An arginine on one helix of the target, a STAS/SEC14 domain-containing protein from Rhodospirillales, stood out in the site: the starting nanobody addressed it largely through backbone hydrogen bonds from its CDR3 loop. All structures and binding effects described here were computed, and none was measured.

Target sequence: MGISWKIHKAENLVSFSVFGQSSLLETVDALRDLATAPDFRSGMRRLYVCDDDLTAAPGLDSTQGAFVDVLGFQIAKMFDHPATAALVYRRDNTVAADRFANTARVCDEIYARDGKGPMDRKVFEDIEDAVAWLNLPPGFRPL

Starting nanobody: DVQLVESGGGLVQPGGSLRLSCAASESLASIDFMAWYRQGPGEQRELVAVIGREGITVYADSVKGRFTISRDNAKNMVYLLMSNLRPEDTAVYYCNRLIGGPWGQGTQVTVSS

A model of the two together, with the target as the first chain:
């Protein structure tokens, strides 16, 4: 039970809750399901909120790099450039940091092939700072 | 109706092999990633294997070393070669795009002595 999403149509936003044992495979599946959601639109921005106790799930082998490639491609295909993402997690959360940075690197490589700049992403420790950065009303409840 | 048709399932003994096929009604050349999923009795559907246009493959740990995904864009086919099958591999197997697409009827694989 490592990732869930919610569409906020009025705010042009998809929010993600990332918790417990979260795997790259579960993330790939969640994005696939999101792509089929009736209200999903490619121009939507992304807000990820990660639990403090997020851990890497067992079950994927040394091919984790290939899953990062799949995720980066999914993001680049599903969301319009620059695939804006606010990422909320504690700065010592190495699981979250590694996954988001590596996925963004792959997406940026895809963008560069088209002559485009990198993903528009920013990391926050406080959700209200992320809400402000996305120009959302103070106190917005994403989940 | 379904644009992807799964076939090749059946009853097989533990340790046996089976090849699943997925026939696409449209060209696979435009589809970047294809995948096999499975759903066992009373279980949620789970991703088993992914293959990209340029040959990148990814496998769930439970099947790595035993299953091989491949695609033949000229024939509009995706395959799953399953070897050393175990009772826990019993499931309905589905082929789909990794991004979007409706689910087909799947093909039943039963591993039983």
């Amino acid at each position: 039970m490592g990732i869930s999403w919610k569409i906020h149509k009025a705010e042009n936003l998809v929010s993600f809750s990332v918790f417990g044992q979260s795997s790259l495979l579960e993330t790939v599946d969640a994005l696939r399901d999101l792509a089929t959601a009736p209200d999903f639109r490619s121009g939507m921005r992304r807000l990820y909120v990660c639990d403090d106790d997020l851990t890497a799930a067992p079950g994927l082998d040394s091919t984790q790099g290939a899953f990062v490639d799949v995720l980066g491609f999914q993001i680049a295909k599903m969301f319009d450039h620059p695939a804006t993402a606010a990422l909320v997690y504690r700065r010592d959360n190495t699981v979250a940091a590694d996954r988001f940075a590596n996925t963004a690197r792959v997406c940026d490589e895809i963008y560069a092939r088209d002559g485009k700049g990198p993903m528009d992403r920013k990391v926050f420790e406080d959700i209200e700072d992320a809400v402000a950065w996305l120009n959302l009303p103070p106190g917005f409840r994403p989940l | 109706d379904v644009q992807l048709v799964e076939s090749g399932g059946g009853l097989v003994q533990p340790g046996g092999s089976l090849r699943l096929s997925c026939a696409a009604s449209e060209s696979l050349a435009s589809i970047d990633f294809m995948a096999w999923y499975r759903q066992g009795p009373g279980e949620q559907r789970e991703l088993v294997a992914v293959i990209g246009r340029e040959g990148i493959t990814v496998y769930a740990d439970s099947v790595k070393g035993r299953f091989t995904i491949s695609r033949d864009n000229a024939k509009n086919m995706v395959y799953l070669l399953m070897s050393n099958l175990r009772p826990e591999d019993t499931a309905v197997y589905y082929c789909n795009r990794l991004i979007g697409g409706p689910w087909g009827q799947g093909t039943q694989v039963t591993v039983s002595s």

Numbering runs sequentially along each chain, not by an antibody scheme. Besides that arginine, Arg32, the target offered a helical face with nonpolar Ala66, Phe67, Val70 and Phe73, followed by Gln74 and Lys77. Each design was made from the best design so far, and all mutations were in the binder.

## Design 1: Asp32Glu and Leu98Ile

The binder's Asp32, in CDR1, touched target Phe73 and formed a salt bridge with Lys77. Leu98, in CDR3, lay against target Val28, Val70 and Gln74. Together, Asp32Glu and Leu98Ile were predicted to improve binding, and both were carried forward.

Glu32 kept the Phe73 contact without the salt bridge. Ile98 traded Val28 for Phe73 and added a backbone hydrogen bond to Gln74. Elsewhere, binder Tyr37 reached target Arg32, binder Ile56 reached Ala66, and binder Leu47 gained a backbone hydrogen bond to Asp29. The nanobody may have seated better overall, though neither mutation could be credited alone.

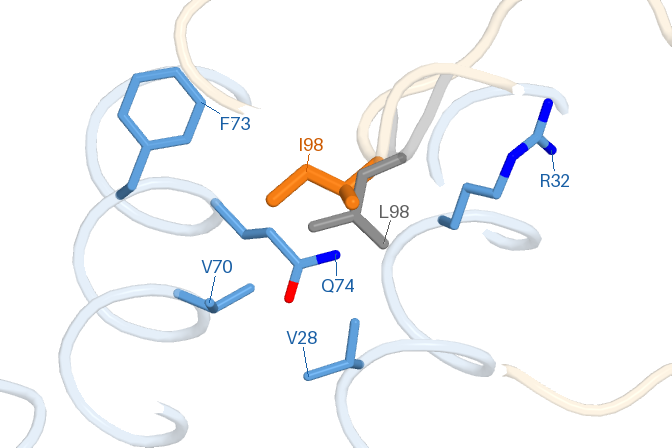
Leu98Ile beside target Val28, Arg32, Val70, Phe73 and Gln74, with the old side chain in gray, the new one in orange and target residues in blue. The close-ups each come from a single predicted structure, whose polar contacts are dashed; the text goes by what most predictions agree on, which may be fewer bonds.

## Design 2: Glu32Leu and Ile56Asn

Glu32 rested on target Phe73, while Ile56, in CDR2, touched target Ala66 and Asp69. With leucine and asparagine in their places, predicted binding was weaker, and the pair was dropped.

Leu32 still met Phe73, but Asn56 touched only Ala66. Binder Leu47 lost its hydrogen bond, although Ile98 gained a backbone bond to target Arg32. Polar asparagine may have covered the helix less well than isoleucine.

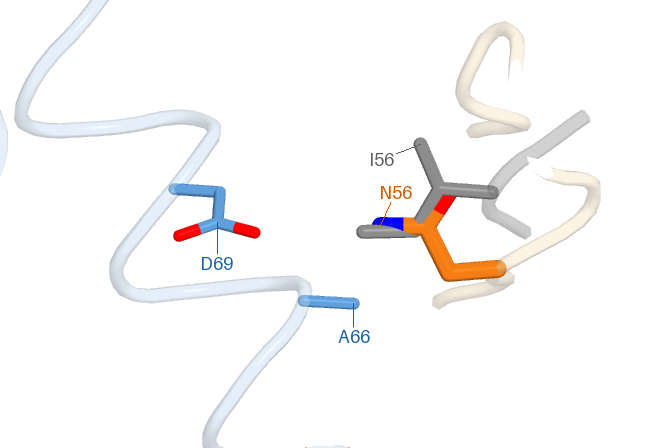
Ile56Asn with target Ala66 and Asp69.

## Design 3: Phe33Val and Ile98Thr

Phe33, in CDR1, and Ile98 both covered target Val70 and Phe73, with Ile98 also engaging Gln74. Changing them to valine and threonine was predicted to impair binding, so neither change was kept.

Val33 retained its partners. Thr98 held Gln74 and reached target Val28 but left Val70 and Phe73. The Leu47 hydrogen bond disappeared, and binder Arg53 came near the like-charged target Arg113. The smaller side chains probably buried less of the nonpolar patch.

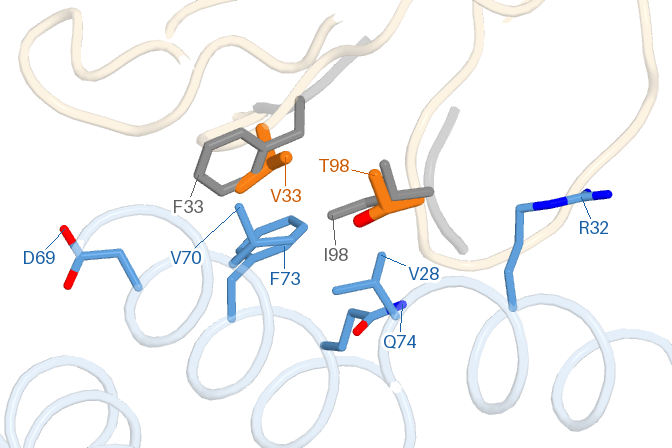
Ile98Thr and Phe33Val among target Val28, Val70, Phe73 and Gln74.

## Design 4: Glu32Leu and Val58Trp

Leucine again replaced Glu32 beside target Phe73, and tryptophan replaced Val58, a CDR2 residue lying on target Ala66 and Phe67. This design was predicted to bind far worse and was discarded.

No reliable bound arrangement emerged, so its contacts could not be read. Tryptophan may have been too bulky to fit against the helix, but its effect was not separated from that of Leu32.

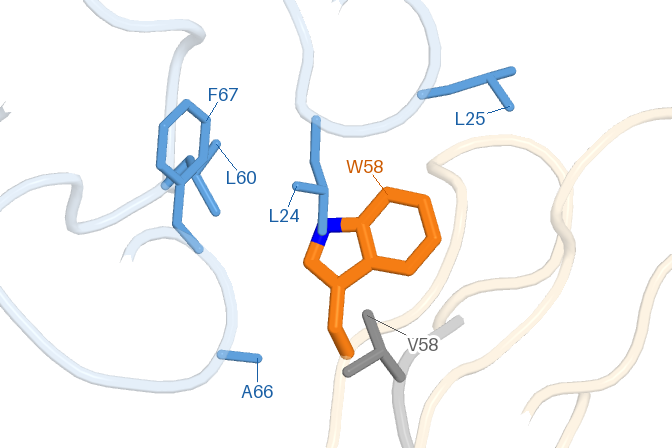
Val58Trp near target Leu25, Leu60, Ala66 and Phe67.

## Design 5: Ile98Thr and Ile99Leu

These CDR3 isoleucines shared target Phe73 and Gln74, with Ile98 extending to Val70 and Ile99 to Lys77 and Met78. Substituting threonine and leucine was predicted to be damaging, leaving design 1 as the best design so far.

Thr98 lost Phe73 and Leu99 lost Met78. Binder Phe33 picked up target Asp69, while the Leu47 hydrogen bond was lost. Both threonine designs gave up the contact between position 98 and Phe73, suggesting that a larger, nonpolar side chain suited it better.

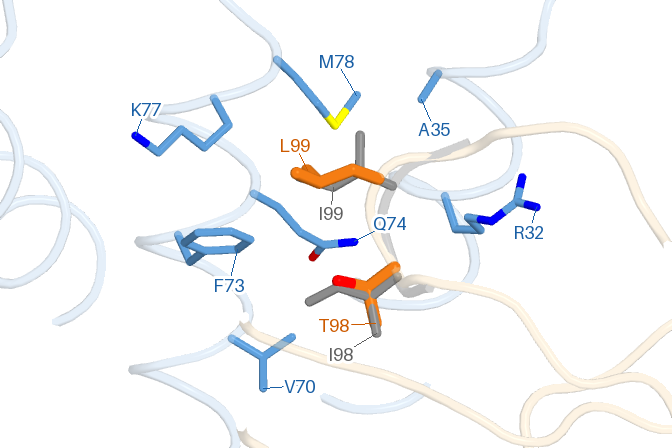
Ile99Leu and Ile98Thr with target Val70, Phe73, Gln74, Lys77 and Met78.

## Design 6: Ile56Asp and Gly101Leu

Ile56 contacted target Ala66 and Asp69, and Gly101, in CDR3, made a backbone hydrogen bond to target Arg32. Predicted binding was much weaker with aspartate and leucine there, and both were rejected.

The nanobody could not be placed with confidence. Asp56 might have been repelled by Asp69, or leucine might have prevented a loop shape available to glycine.

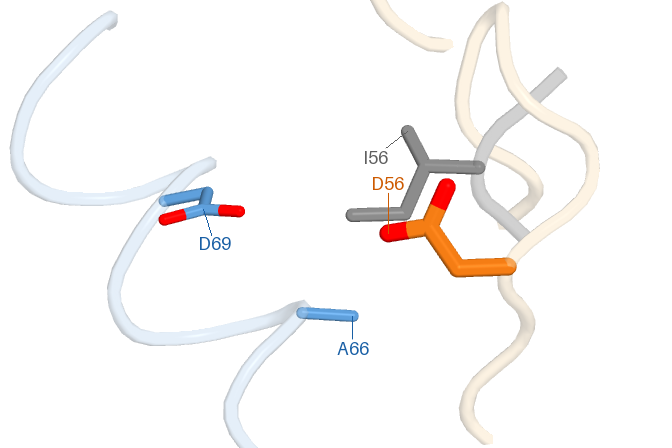
Ile56Asp beside target Ala66 and Asp69.

## Design 7: Val58Ala

Val58Ala shortened the side chain lying against target Ala66 and Phe67. This single mutation was predicted to be advantageous and gave the new best design so far.

Ala58 touched only Phe67. Binder Phe33 gained target Asp69, while binder Leu47 and Gly101 lost their backbone hydrogen bonds to the target. These contacts did not readily explain the gain, though a smaller residue may have let the surfaces settle together more comfortably.

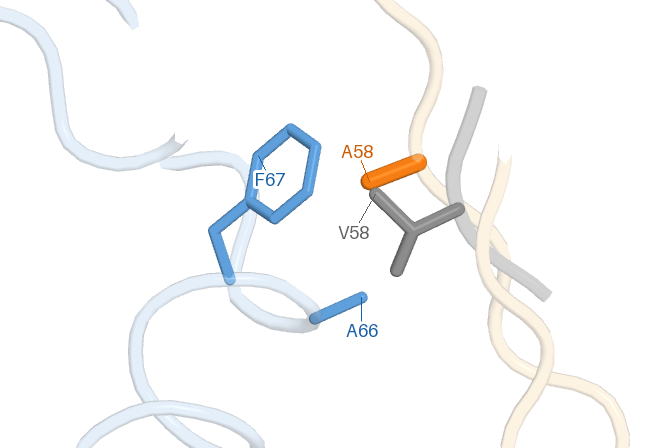
Val58Ala with target Ala66 and Phe67.

## Design 8: Phe33Tyr and Tyr59Ser

Phe33 now lay across target Asp69, Val70 and Phe73, whereas Tyr59, in CDR2, only grazed target Leu25 and Phe67. Phe33Tyr with Tyr59Ser was predicted to be tolerated, leaving binding about the same, and was not adopted.

Tyr33 kept Val70 and Phe73, and Ser59 remained peripheral. Among other shifts, binder Leu47 regained its hydrogen bond and Ile56 left target Ala66. Keeping an aromatic ring at position 33 probably preserved the main packing.

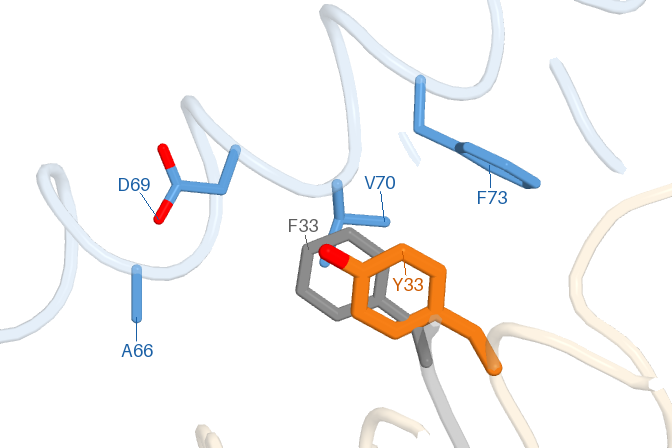
Phe33Tyr near target Ala66, Asp69, Val70 and Phe73.

## Design 9: Ala58Ser and Ile99Val

Ala58 sat on target Phe67, and Ile99 spanned target Phe73, Gln74, Lys77 and Met78. Serine and valine at these positions were predicted to impair binding severely and were not kept.

There was no trustworthy complex to inspect. A hydroxyl beside nonpolar Phe67 and a shorter side chain at position 99 could each have contributed.

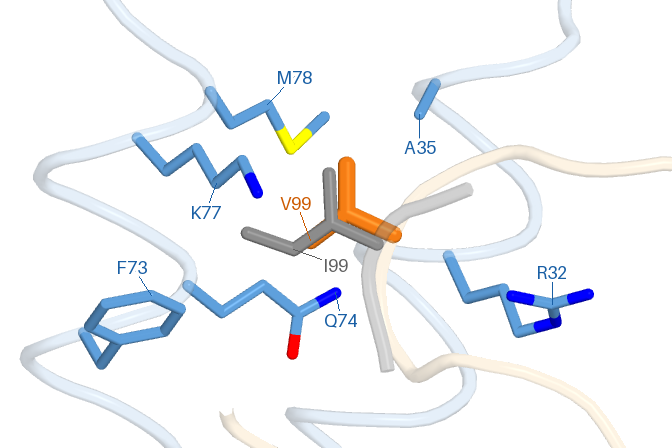
Ile99Val with target Phe73, Gln74, Lys77 and Met78.

## Design 10: Ala58Gly and Arg97His

Ala58Gly removed the methyl group touching target Phe67, and Arg97His altered a CDR3 residue whose backbone bonded to target Arg32. Predicted binding was essentially unchanged, so design 7 stayed in place.

Gly58 only brushed target Ala66 and Phe67, and His97 preserved the hydrogen bond. Because that bond came from the backbone, it plausibly did not need the arginine side chain.

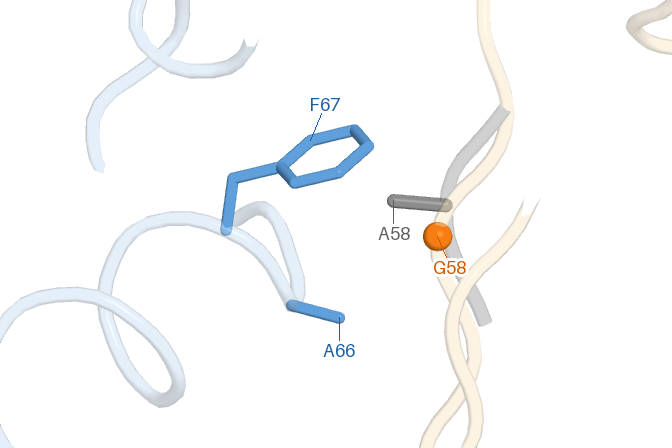
Ala58Gly beside target Ala66 and Phe67.

## Design 11: Arg97Asp

Arg97Asp reversed the charge of the same residue, whose backbone bonded to target Arg32. The mutation was predicted to be highly damaging and was discarded.

No dependable binding geometry was found, and the earlier contacts did not explain why. Since histidine had been tolerated, the trouble more likely came from adding aspartate, which might have altered the loop's shape, than from losing arginine.

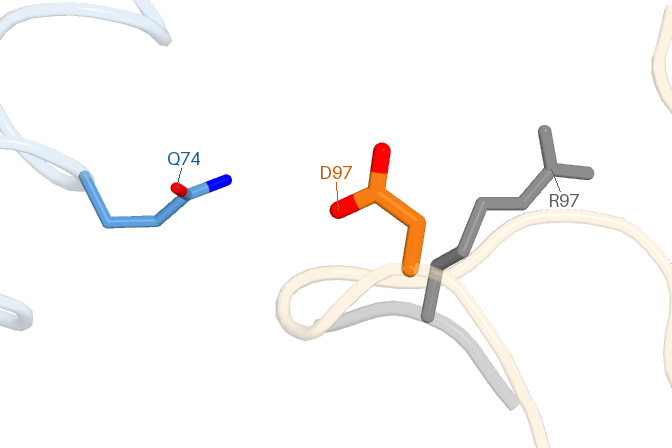
Arg97Asp with target Gln74.

## Design 12: Ile98Leu and Ile99Phe

Together, the two isoleucines covered the target helix from Val70 to Met78. With leucine restored at 98 and phenylalanine placed at 99, the nanobody was predicted to bind much worse, and the isoleucines stayed.

Its position on the target was uncertain. Leu98 had been compatible with the starting complex, so the bulky ring at 99 was the likelier cause, although it was not tested alone.

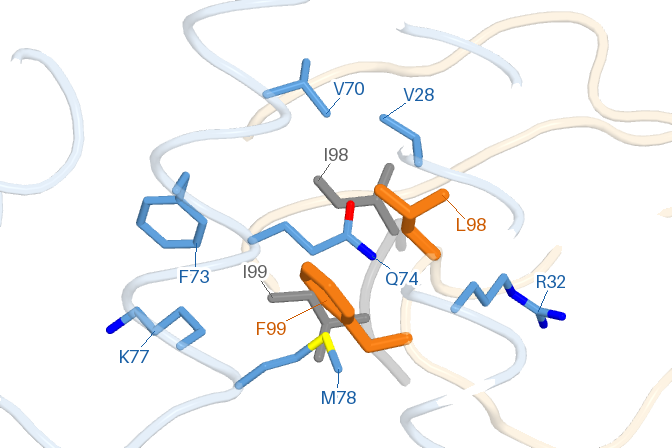
Ile99Phe and Ile98Leu among target Val70, Phe73, Gln74, Lys77 and Met78.

## Design 13: Phe33Tyr and Arg97Phe

Tyrosine again replaced Phe33, which touched target Asp69, Val70 and Phe73, while phenylalanine replaced Arg97, with its backbone bond to target Arg32. Predicted binding was stronger, and both mutations joined the best design so far.

Tyr33 covered Val70 and Phe73. Phe97 made only glancing contact with Arg32, but binder Gly100 gained a backbone-to-backbone hydrogen bond with that arginine, and binder Leu47 settled against target Asp29. Since Tyr33 had brought no net gain in design 8, Phe97 may have helped by repositioning CDR3, though neither mutation was isolated.

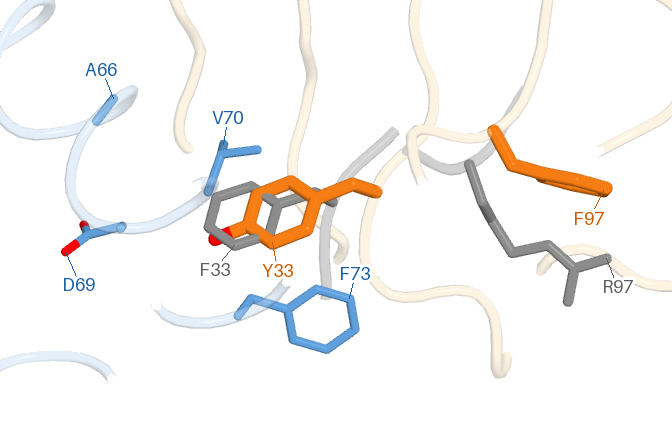
Phe33Tyr and Arg97Phe, shown with target Ala66, Asp69, Val70 and Phe73.

## Design 14: Tyr33Lys

Tyr33Lys exchanged the ring on target Val70 and Phe73 for a flexible, charged chain. It was predicted to impair binding greatly, and tyrosine was retained.

The complex could not be modelled confidently. Lysine probably suited this nonpolar patch poorly, because burying a charge means stripping away its water.

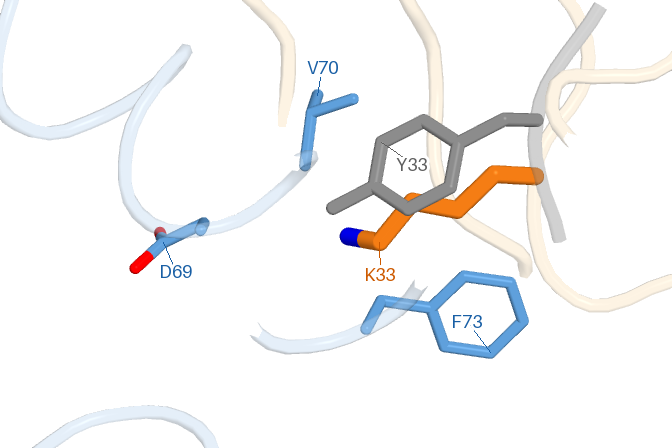
Tyr33Lys near target Asp69, Val70 and Phe73.

## Design 15: Arg53Ser

Arg53, in CDR2, had no consistent contact with the target. Its replacement by serine was predicted to be roughly neutral and was not carried forward.

Ser53 found no steady partner either, which likely explained why so large a chemical change mattered so little.

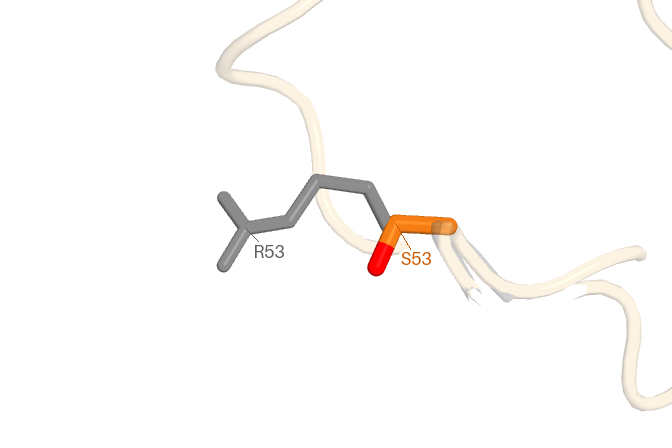
Arg53Ser, with no target residue close enough to be drawn.

## Design 16: Ile99Val

Ile99Val, this time alone, trimmed one carbon from the side chain spanning target Phe73, Gln74, Lys77 and Met78. The design was predicted to bind worse and was set aside.

Val99 no longer reached Phe73, and binder Gly100 lost its backbone-to-backbone bond with target Arg32. Isoleucine's extra length apparently supported both the packing and the adjoining loop. The larger drop in design 9 hinted that Ser58 had also been costly, although the backgrounds differed.

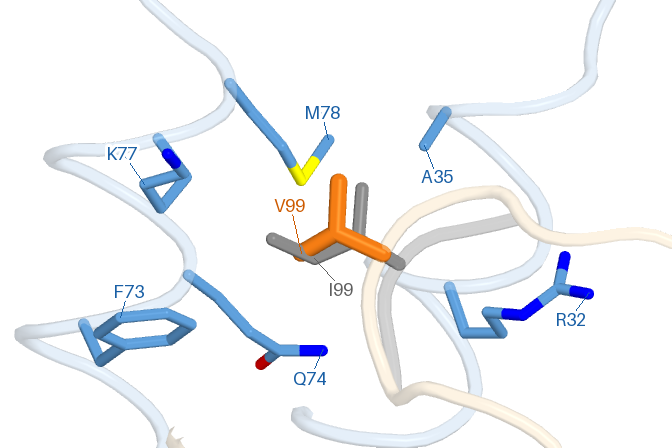
Ile99Val beside target Arg32, Phe73, Gln74, Lys77 and Met78.

## Design 17: Ile98Phe and Gly100Phe

Ile98 lay against target Val70, Phe73 and Gln74, and Gly100 hydrogen-bonded through its backbone to target Arg32. Phenylalanine at both positions made predicted binding far weaker, and neither was kept.

No convincing bound structure resulted. A ring at 98 may have crowded the helix, or one at 100 may have obstructed the backbone's approach to Arg32.

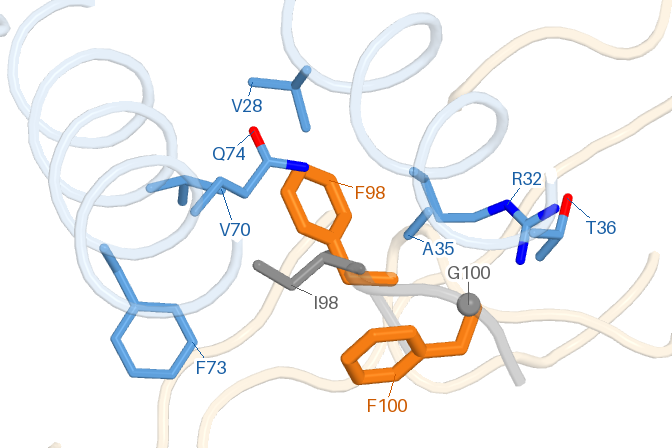
Ile98Phe and Gly100Phe laid onto the earlier design's pose, with target Arg32, Ala35, Thr36, Val70, Phe73 and Gln74.

## The final design

The overall best was design 13, carrying Asp32Glu, Phe33Tyr, Val58Ala, Arg97Phe and Leu98Ile. It was predicted to bind far better than the starting nanobody, with moderate confidence in the modelled interface.

Final sequence: DVQLVESGGGLVQPGGSLRLSCAASESLASIEYMAWYRQGPGEQRELVAVIGREGITAYADSVKGRFTISRDNAKNMVYLLMSNLRPEDTAVYYCNFIIGGPWGQGTQVTVSS

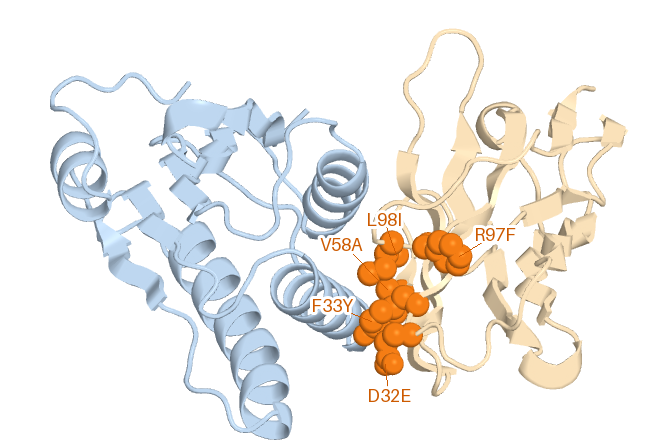
The whole final complex, with the target in pale blue, the binder in pale orange and side chains that differ from the start as orange spheres.

## What this target wanted from a binder

The predictions favored nonpolar cover over target Val70 and Phe73, extending to Met78. Isoleucines at binder positions 98 and 99 and an aromatic ring at 33 supplied it, with Glu32 alongside. Opposite target Phe67, they favored a small residue at binder position 58, with alanine preferred to valine.

Target Arg32 was held by the backbone of binder Gly100 and flanked by framework Tyr37 and Trp103, despite the like charge of binder Arg45 nearby. Binder position 97 accepted arginine, histidine or phenylalanine. Two other framework residues, never mutated, extended the interface: Leu47 lay on target Leu25, Val28 and Asp29, and Lys64 bonded to target Asp61 and Thr63.

The predictions most directly disfavored lysine at binder position 33, aspartate at 97 and valine at 99. Less certainly, because the mutations came in pairs, they also argued against polar residues at 56, tryptophan or serine at 58, threonine at 98, leucine at 99, phenylalanine at either 98 or 99, and bulky replacements for Gly100 or Gly101.